# Editing an antibody Fv against a HIT family protein

The target was a HIT (histidine triad) family protein from Gammaproteobacteria. Its site combined helical surface with neighbouring loops. All structures and outcomes here are model predictions, not experimental results.

Target sequence: MSVKLHPQLQADTYTLGQICDCTLLLHKNALIPWFILVPDTNENEIFKLTANHQAQINNATNQLAHFVESHFKTDKLNIATIGNIVAQLHIHIIGRFTDDFCWPAPVWGQADFAEYKEQDLLSIKQTLIDNKLIFI

Starting Fv: VH: QVQLQQPGTELVKPGASVKLSCKASGYTFTNYYIHWVKQRPGQGLEWIGHIDPDDGETNYNEKFKRMATLTVDKSSSTAYMQLSSLTSEDSAVYYCARTRPTYYGPFPYWGQGTSVTVSS VL: EIQMTQTTSSLSASLGDRVTISCRASQDISDYLNWYQQKPDGTVKLLIYYASILRSGVPSRFSGSGSGTDYSLTISNLEQEDIATYFCQQYDDDLRTFGGGTKLEIK

A model of the two together, with the target as the first chain:
């Protein structure tokens, strides 16, 4: 039903549910609110998708971005696709703060790490469900 | 630059109340919690509580709940702590500090502290 | 409530020394521990959070270590500006608690 995740994406993240036709992931590093959308596709590049599929992904990205900004009170968002190590198409939506652990650098290549508490993970998931952003 | 500005001193009579201010600048005031911390002379630090400036929600250390009241004024980006029924044990330096609202985290920014002296 | 203990209340050391300040929690706090520096003028700065993560802009001669109930702050190559009182703080619980502090003096 859902897309098969690349092993590295699965290892680095918690699966939160589905948003539109994307799988929603949360990166395990609790230092920053770092979400990842994985579209249901075998293509590795957004521009190769149909116009309708690209519009659906943009809608999911925008809905998630609004949630991240309002829930975490972010100073900025970083929204990006990279794919140099994990080629499977995935979109990062990252909440940033001017006092976050690596500001102004992007979060990639940073060694600092903290684990989520289980209650914080459950709270994030429940808030997403309550706002009707994800389904299981 | 992020600043939390506090008045330097307050002199108060026993039994009276005092309202301490913490004026924030250099950031979006409603996006971060304001915490208050007590330090008696030559002693350690005690957490009093915090307030979410966005909706006014508070959380208190039970030890201080009956004497401390945290409020904010969004229009002036100022947090307040009112201390009531003061005794000599309440003579201390009181700091405000800032954290993010969603997760446990450190206090990366502190005010300079207000020294409160309770004497007759 | 989670009690934080810094058994050494004051410590003297020489410039260039390596100093270790200890902090013990009354229960496992899962690395949710901060270290603060309070200068003699009362100014408080965050040095380290989540037990070992150095805040941006803090000199690399500061480091944090430990786990469970036992944590340490290490200052290598001690400098004159390091004259201060150092506090640990746990944030595993909503009720944040601090250690009693360790005053560091340069002899």
């Amino acid at each position: 039903m859902s897309v098969k995740l690349h092993p590295q994406l699965q290892a680095d993240t918690y699966t939160l549910g589905q948003i539109c036709d994307c799988t929603l992931l949360l990166h395990k590093n609790a230092l920053i609110p770092w979400f990842i959308l994985v579209p249901d596709t075998n293509e590795n590049e957004i521009f190769k998708l149909t116009a309708n599929h690209q519009a659906q992904i943009n809608n999911a990205t925008n809905q998630l971005a609004h949630f991240v900004e309002s829930h975490f009170k972010t100073d900025k968002l970083n929204i990006a696709t990279i794919g140099n190590i994990v080629a499977q198409l995935h979109i990062h939506i990252i909440g940033r703060f001017t006092d976050d652990f690596c500001w102004p650098a992007p979060v990639w290549g940073q060694a600092d790490f903290a684990e989520y508490k289980e209650q914080d993970l459950l709270s994030i998931k429940q808030t997403l469900i309550d706002n009707k952003l994800i389904f299981i | 630059q992020v600043q939390l500005q506090q008045p330097g001193t307050e002199l108060v009579k026993p039994g009276a109340s005092v309202k301490l201010s913490c004026k924030a600048s250099g950031y979006t005031f409603t996006n971060y919690y304001i915490h208050w911390v007590k330090q008696r002379p030559g002693q350690g630090l005690e957490w009093i509580g915090h307030i979410d400036p966005d909706d006014g929600e508070t959380n208190y250390n039970e030890k201080f709940k009956r004497m401390a009241t945290l409020t904010v004024d969004k229009s002036s980006s100022t947090a307040y702590m009112q201390l009531s029924s003061l005794t000599s044990e309440d003579s201390a330096v009181y700091y405000c500090a800032r954290t993010r609202p969603t997760y446990y985290g450190p206090f990366p920014y502190w005010g300079q502290g207000t020294s409160v002296t309770v004497s007759s | 409530e989670i009690q934080m203990t810094q058994t050494t209340s004051s410590l003297s050391a020489s410039l260039g020394d390596r100093v270790t300040i200890s902090c013990r929690a009354s229960q496992d706090i899962s690395d949710y521990l901060n270290w603060y520096q309070q200068k003699p003028d009362g100014t408080v700065k965050l040095l380290i959070y989540y037990a070992s993560i150095l805040r941006s802009g803090v000199p690399s001669r500061f480091s944090g270590s430990g786990s469970g109930t036992d944590y340490s702050l290490t200052i290598s190559n001690l400098e004159q500006e390091d004259i201060a009182t150092y506090f640990c703080q746990q944030y595993d619980d909503d009720l944040r608690t601090f250690g009693g502090g360790t005053k560091l003096e340069i002899k």

Numbering runs sequentially along each chain, without an antibody scheme. The heavy chain mainly faced target His71 to Asp75 and Phe97 to Asp100, while the light chain met target Leu31 and Asp112 to Lys117. Each variant was compared with its parent, the best design so far, and only improvements were carried forward.

## The heavy-chain contacts and their light-chain neighbours

The first variant changed heavy-chain Tyr32 to Pro and Arg98 to Lys. The tyrosine had hydrogen-bonded to target Asp75, and the arginine had formed a salt bridge with target Asp99. The variant showed greatly reduced predicted binding, with no reliable docking arrangement. Proline lacks the hydroxyl and lysine has different reach and geometry, so either could have been responsible.

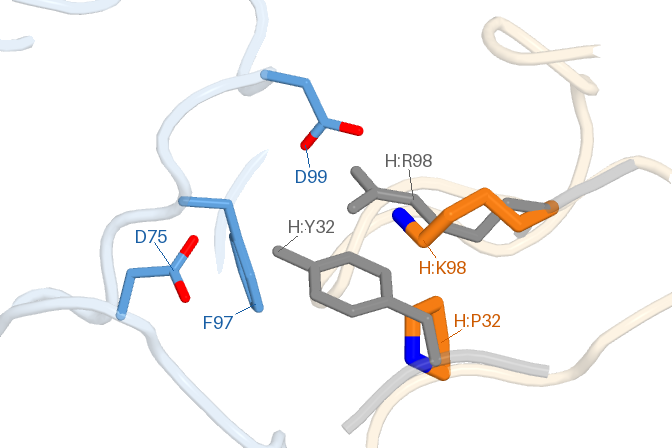
Heavy-chain Tyr32 to Pro and Arg98 to Lys, overlaid on the parent's pose near Asp75 and Asp99, with old side chains gray, new ones orange and target residues blue. These views use one predicted model apiece and draw its polar contacts as dashes; the discussion ignores those that don't recur across predictions.

Heavy-chain Thr102 to Leu came with light-chain Tyr49 to Leu. The threonine had hydrogen-bonded to target His71's backbone and rested against Phe72, while the framework tyrosine grazed target Leu31 and Phe101. The complex was predicted to form more readily, and this became the parent. Heavy-chain Leu102 packed against target His71, and light-chain Leu49 remained peripheral. Hydrophobic packing may have outweighed the lost hydrogen bond, although light-chain Asp92 also lost its salt bridge to target Lys117.

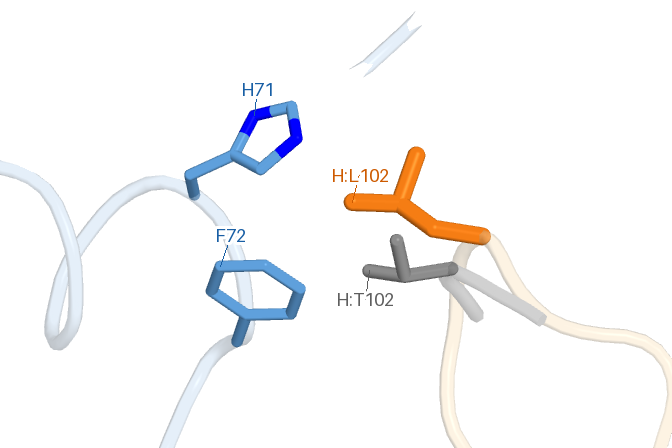
Heavy-chain Thr102 to Leu beside target His71 and Phe72.

Heavy-chain Asn31 to Glu was paired with light-chain Ile53 to Met. The asparagine had leaned on target Lys73, and the isoleucine on target Leu31 and Asp112. Predicted affinity fell sharply, and the model found no convincing complex. Glutamate beside lysine looks favorable, so losing isoleucine's compact, branched shape was a plausible, unproven cause.

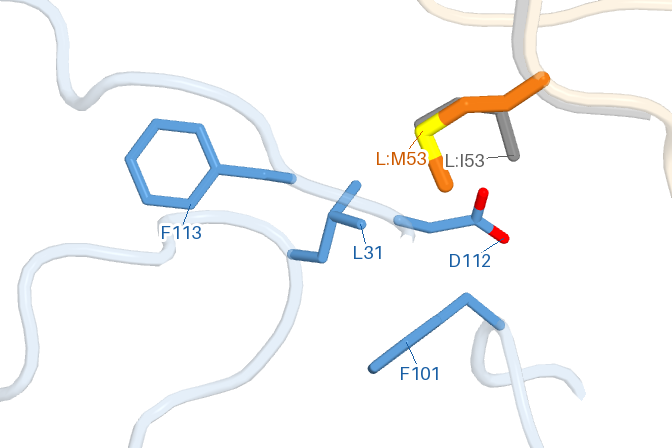
Light-chain Ile53 to Met, overlaid on the parent's pose near target Leu31 and Asp112.

## The light chain along target Asp112 to Lys117

Light-chain Tyr32 to Phe accompanied light-chain Asp92 to Tyr. Tyr32 had hydrogen-bonded to target Glu115's backbone and packed against Lys117, which Asp92 held through a backbone hydrogen bond. The predicted effect was stronger binding, and both edits were kept. Phe32 retained the packing without the hydrogen bond, and Tyr92 preserved the backbone link. Aromatic rings may have suited the lysine's hydrocarbon stem.

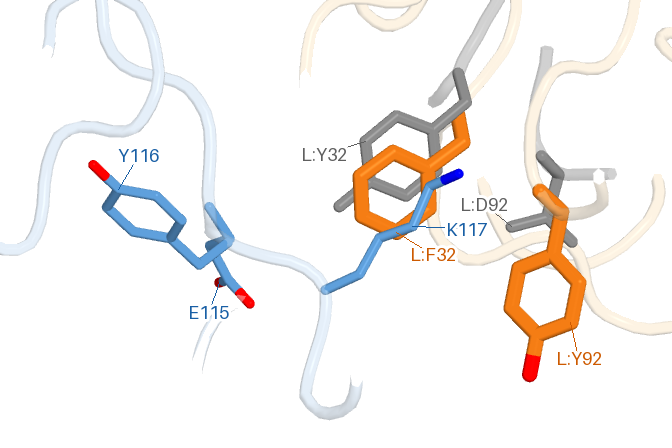
Light-chain Tyr32 to Phe and Asp92 to Tyr near target Glu115 and Lys117.

Heavy-chain Tyr109 to Lys and light-chain Ile53 to Arg replaced residues lying against target Asp99 and against target Leu31 and Asp112, respectively. The prediction put this variant far behind the parent, without a dependable pose. Positive charges near those aspartates apparently could not substitute for the original packing.

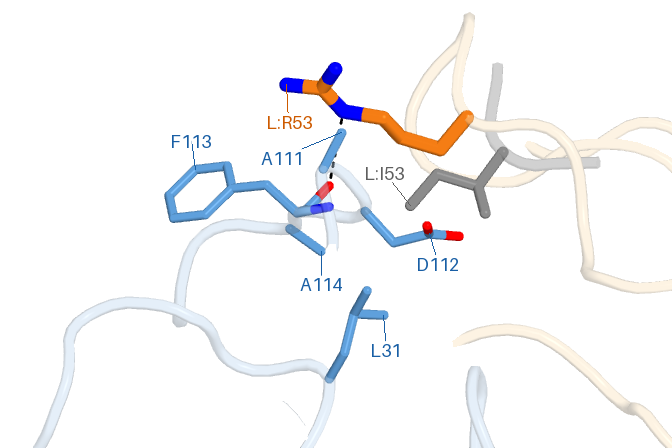
Light-chain Ile53 to Arg near target Leu31 and Asp112.

Heavy-chain Tyr32 to Phe came with light-chain Phe32 to Tyr. The former residue had hydrogen-bonded to target Asp75, and the latter had packed against target Lys117. The variant showed reduced predicted binding. Light-chain Tyr32 gained hydrogen bonds to the target's Glu115 and Lys117 backbone, but heavy-chain Phe32 lost steady contact, and heavy-chain Arg100 lost a hydrogen bond to target Leu31's backbone. The missing heavy-chain hydroxyl or the reversal of an earlier edit could have contributed.

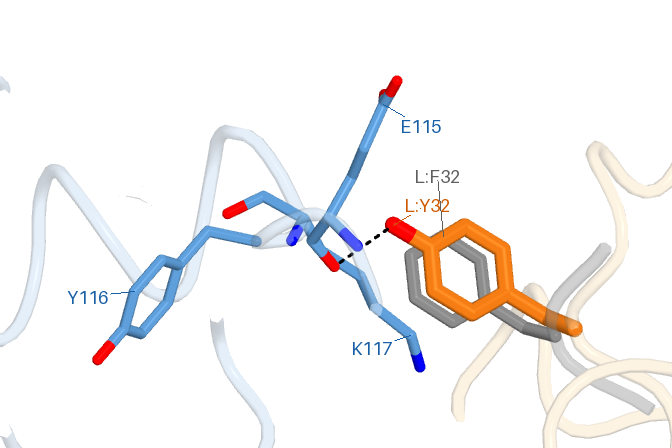
Light-chain Phe32 to Tyr beside target Glu115 and Lys117.

Light-chain Tyr50 to Trp was combined with light-chain Tyr92 to Ser. Tyr50 had covered target Phe113 and Ala114 and hydrogen-bonded to Glu115's backbone, while Tyr92's backbone bonded to target Lys117. The complex was expected to form much less readily. Trp50 lay against target Ala114 and Glu115, losing Phe113 and the hydrogen bond, and Ser92 only brushed Lys117. A new salt bridge from heavy-chain Asp52 to target Lys73 apparently did not compensate.

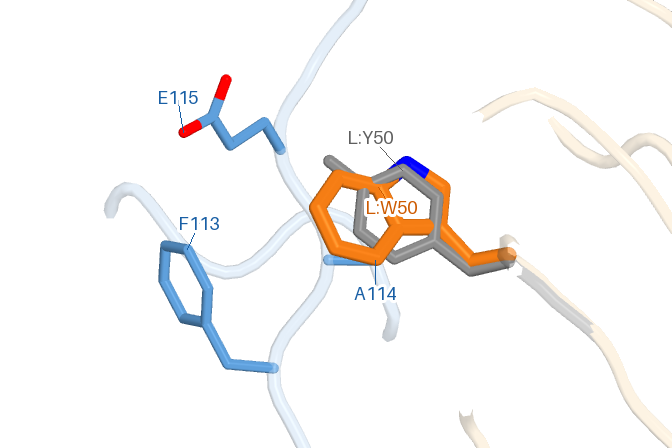
Light-chain Tyr50 to Trp beside target Phe113, Ala114 and Glu115.

Light-chain Phe32 to Leu and Asp93 to Ser both concerned target Lys117, which the phenylalanine pressed against and the aspartate skimmed. Computed affinity dropped steeply. Leu32 still packed there, Ser93 made no lasting contact, and heavy-chain Arg100 lost its bond to target Leu31's backbone. A flat ring may have fitted better than leucine, though the contacts hardly explained so large a loss.

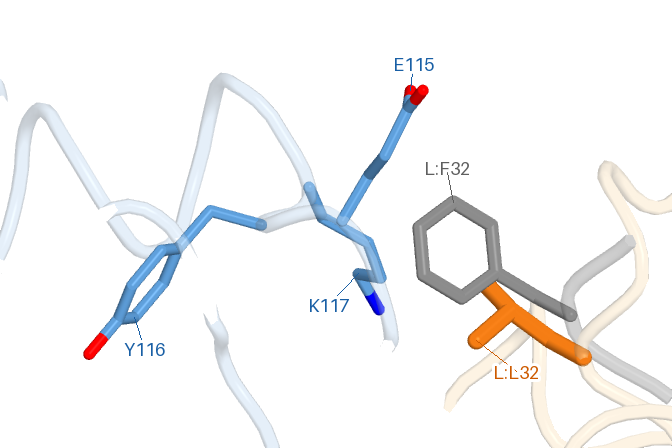
Light-chain Phe32 to Leu near target Lys117.

## CDR-H3 and the surrounding loops

Heavy-chain Arg100 to Met accompanied heavy-chain Tyr103 to Thr. The arginine had salt-bridged target Asp99, bonded to Leu31's backbone and packed against Phe97 and Asp100. The tyrosine had hydrogen-bonded to target His71 and contacted Phe72, Asp120 and Ile124. The predicted effect was much weaker binding. Both replacements made only glancing contact, and neighbouring interactions shifted, probably because a charged anchor and a broad ring disappeared together.

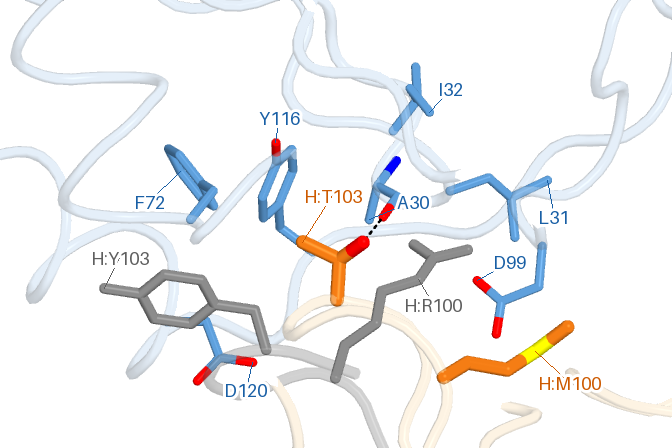
Heavy-chain Arg100 to Met and Tyr103 to Thr near target Leu31, Phe72, Asp99 and Asp120.

Heavy-chain Tyr109 to Lys was tried with light-chain Tyr50 to Met, replacing rings against target Asp99 and Phe113 to Glu115, respectively. The variant was computed to finish far behind the parent, with no credible binding geometry. Flexible side chains may have been poor substitutes for these flat surfaces.

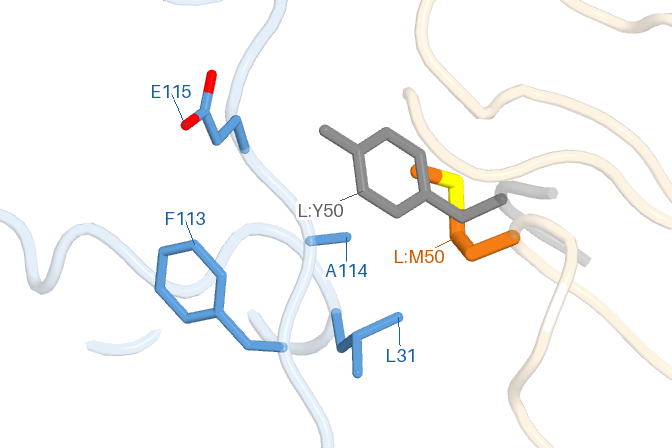
Light-chain Tyr50 to Met near target Phe113, Ala114 and Glu115.

Light-chain Tyr50 to Asn came with light-chain Tyr91 to Asn. Tyr50 had spanned target Phe113 to Glu115, and Tyr91's backbone had bonded to target Lys117. The variant showed far weaker modelled binding. Asn91 kept its bond, but Asn50 reached only target Ala114, and heavy-chain Tyr103 lost its hydrogen bond to target His71. Asparagine was probably too small to cover the loop.

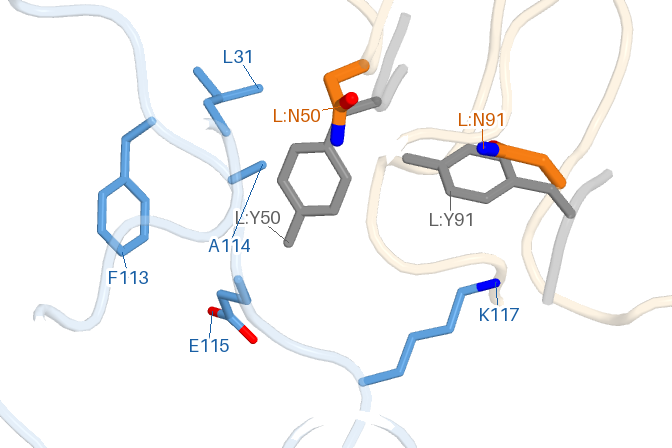
Light-chain Tyr50 to Asn and Tyr91 to Asn near target Phe113, Ala114 and Lys117.

Heavy-chain Tyr32 to Val and light-chain Ile53 to Lys altered the contacts with target Asp75 and with target Leu31 and Asp112, respectively. The complex was predicted to form far less readily, and its orientation was uncertain. Every replacement of light-chain Ile53 had ended this way, suggesting a need for its shape, though none was tested alone.

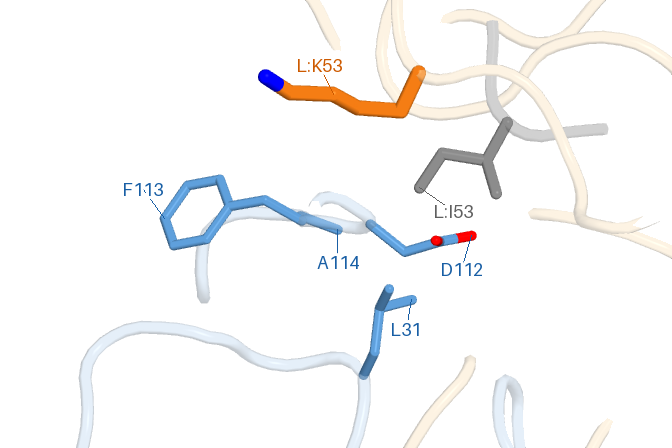
Light-chain Ile53 to Lys near target Leu31 and Asp112.

Heavy-chain Asp54 to Asn was paired with heavy-chain Tyr103 to Arg. The aspartate had salt-bridged target Lys73, while the tyrosine sat among target His71, Phe72, Asp120 and Ile124. Predicted affinity was greatly reduced, and no trustworthy pose emerged. Neutralizing the acid or putting charge into a partly hydrophobic patch could each have explained it.

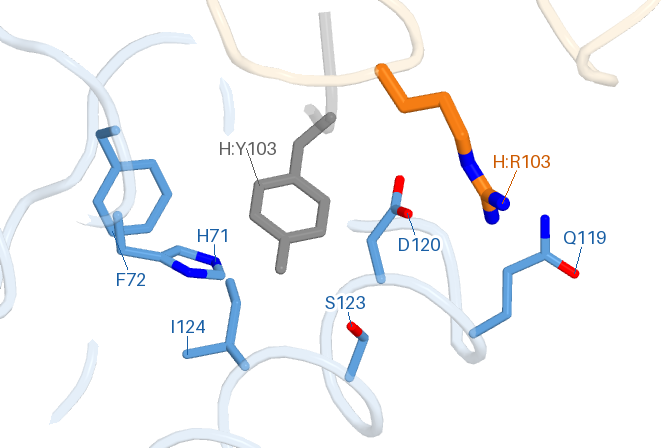
Heavy-chain Tyr103 to Arg near target His71, Phe72, Asp120 and Ile124.

## The rim and the target's helical patch

Heavy-chain Tyr104 to Ile and light-chain Asp31 to Lys changed residues with no consistent target contact. The expected effect was stronger binding, and this became the parent. Heavy-chain Ile104 grazed target Lys117, light-chain Lys31 stayed clear, and heavy-chain Tyr103 added packing against target His71. Hydrogen bonds from heavy-chain Arg100 and light-chain Tyr50 and Tyr92 disappeared. The contacts left the gain unexplained, although added positive charge may have suited this acidic surface.

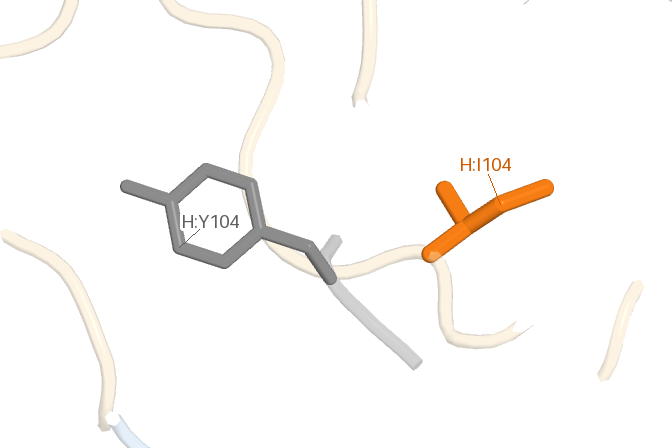
Heavy-chain Tyr104 to Ile, with no target residue close enough to draw.

Heavy-chain Tyr32 to Phe was combined with heavy-chain Tyr103 to Pro. Tyr32 by now only brushed target Asp75 and Phe97, while Tyr103 still engaged target His71, Phe72, Asp120 and Ile124. The prediction placed the variant behind the parent. Phe32 had no steady contact, and Pro103 packed against target Tyr116 and Asp120, probably lacking the reach to span the patch.

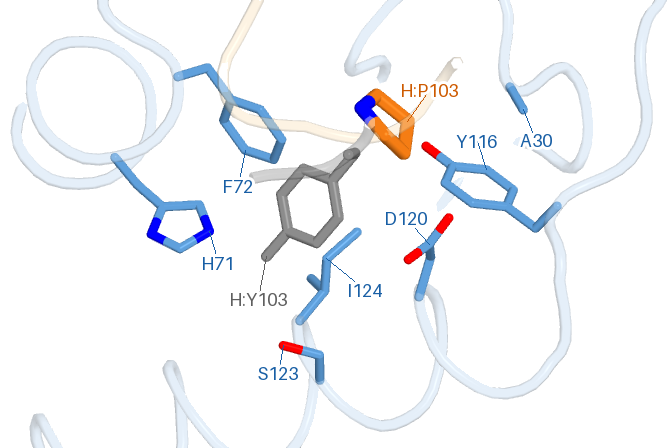
Heavy-chain Tyr103 to Pro near target His71, Phe72, Tyr116 and Asp120.

Light-chain Tyr91 to Phe came with light-chain Asp93 to Ser. Tyr91's backbone had bonded to target Lys117, while Asp93 had no stable contact. The variant showed essentially unchanged predicted binding, so the parent stayed. Phe91 kept the bond and added packing, perhaps offset by light-chain Arg96 approaching the same positive lysine. Ser93 remained uninvolved, hinting that light-chain Phe32 to Leu had driven the earlier loss.

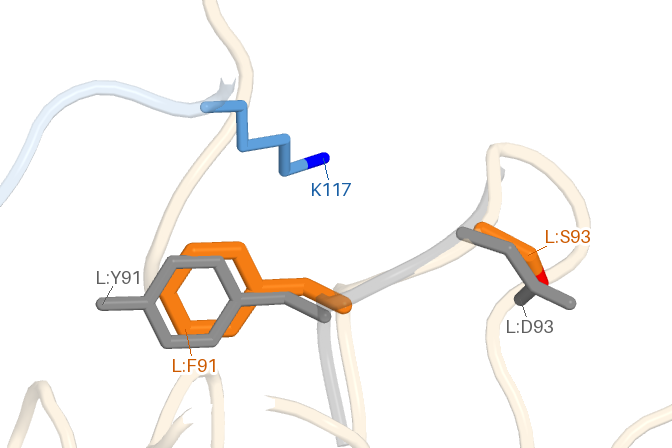
Light-chain Tyr91 to Phe and Asp93 to Ser near target Lys117.

Heavy-chain Asp55 to Thr accompanied heavy-chain Tyr103 to Pro. The aspartate had no regular target partner, whereas the tyrosine bridged target His71, Phe72, Asp120 and Ile124. The complex was expected to form less readily. Thr55 stayed out of contact, and Pro103 merely skimmed target Ala30 and Asp120. Losing the ring was the likeliest cause, since proline had fared similarly with another accompanying edit.

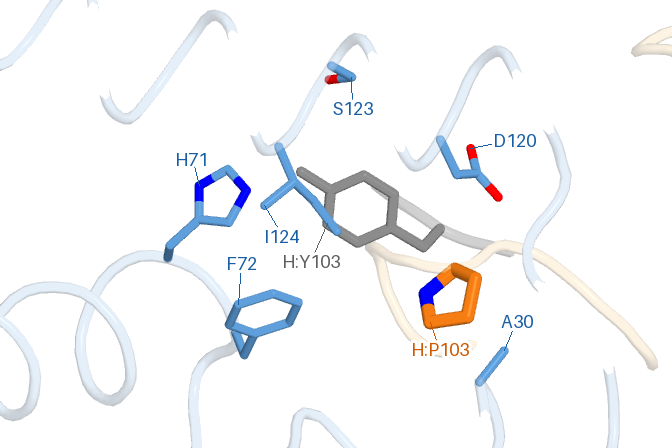
Heavy-chain Tyr103 to Pro near target Ala30, His71, Phe72 and Asp120.

## The whole interface

The best design carried heavy-chain Thr102 to Leu and Tyr104 to Ile, plus light-chain Asp31 to Lys, Tyr32 to Phe, Tyr49 to Leu and Asp92 to Tyr. Its predicted binding was far better than the start's, with a confidently modelled interface.

Final Fv: VH: QVQLQQPGTELVKPGASVKLSCKASGYTFTNYYIHWVKQRPGQGLEWIGHIDPDDGETNYNEKFKRMATLTVDKSSSTAYMQLSSLTSEDSAVYYCARTRPLYIGPFPYWGQGTSVTVSS VL: EIQMTQTTSSLSASLGDRVTISCRASQDISKFLNWYQQKPDGTVKLLILYASILRSGVPSRFSGSGSGTDYSLTISNLEQEDIATYFCQQYYDDLRTFGGGTKLEIK

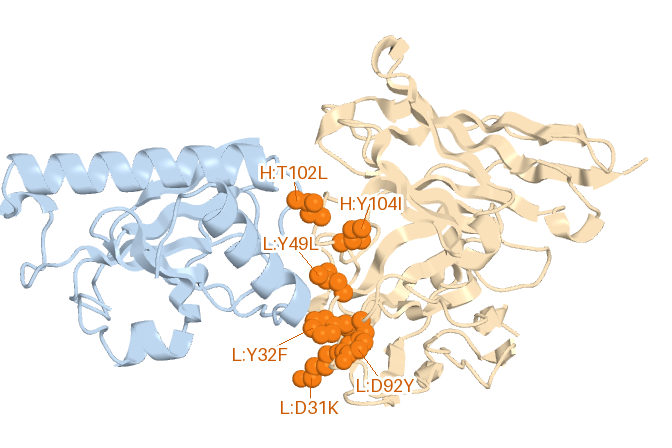
The final complex, with the target pale blue, the binder pale orange and side chains differing from the start as orange spheres.

Allowing for the paired edits, the predictions favored heavy-chain Tyr103 across target His71, Phe72, Asp120 and Ile124, with hydrophobic Leu102 alongside. They favored keeping charged partners: heavy-chain Arg98 and Arg100 for target Asp99, and heavy-chain Asp54 for target Lys73. Heavy-chain Tyr32 and Tyr109 were best left alone.

On the light chain, they favored Phe32 against target Lys117, an aromatic residue at 91, Tyr50 along target Phe113 to Glu115, and branched Ile53 against target Leu31 and Asp112. They disfavored shrinking the contacting rings or trading packed side chains for flexible positive ones, even beside an acid.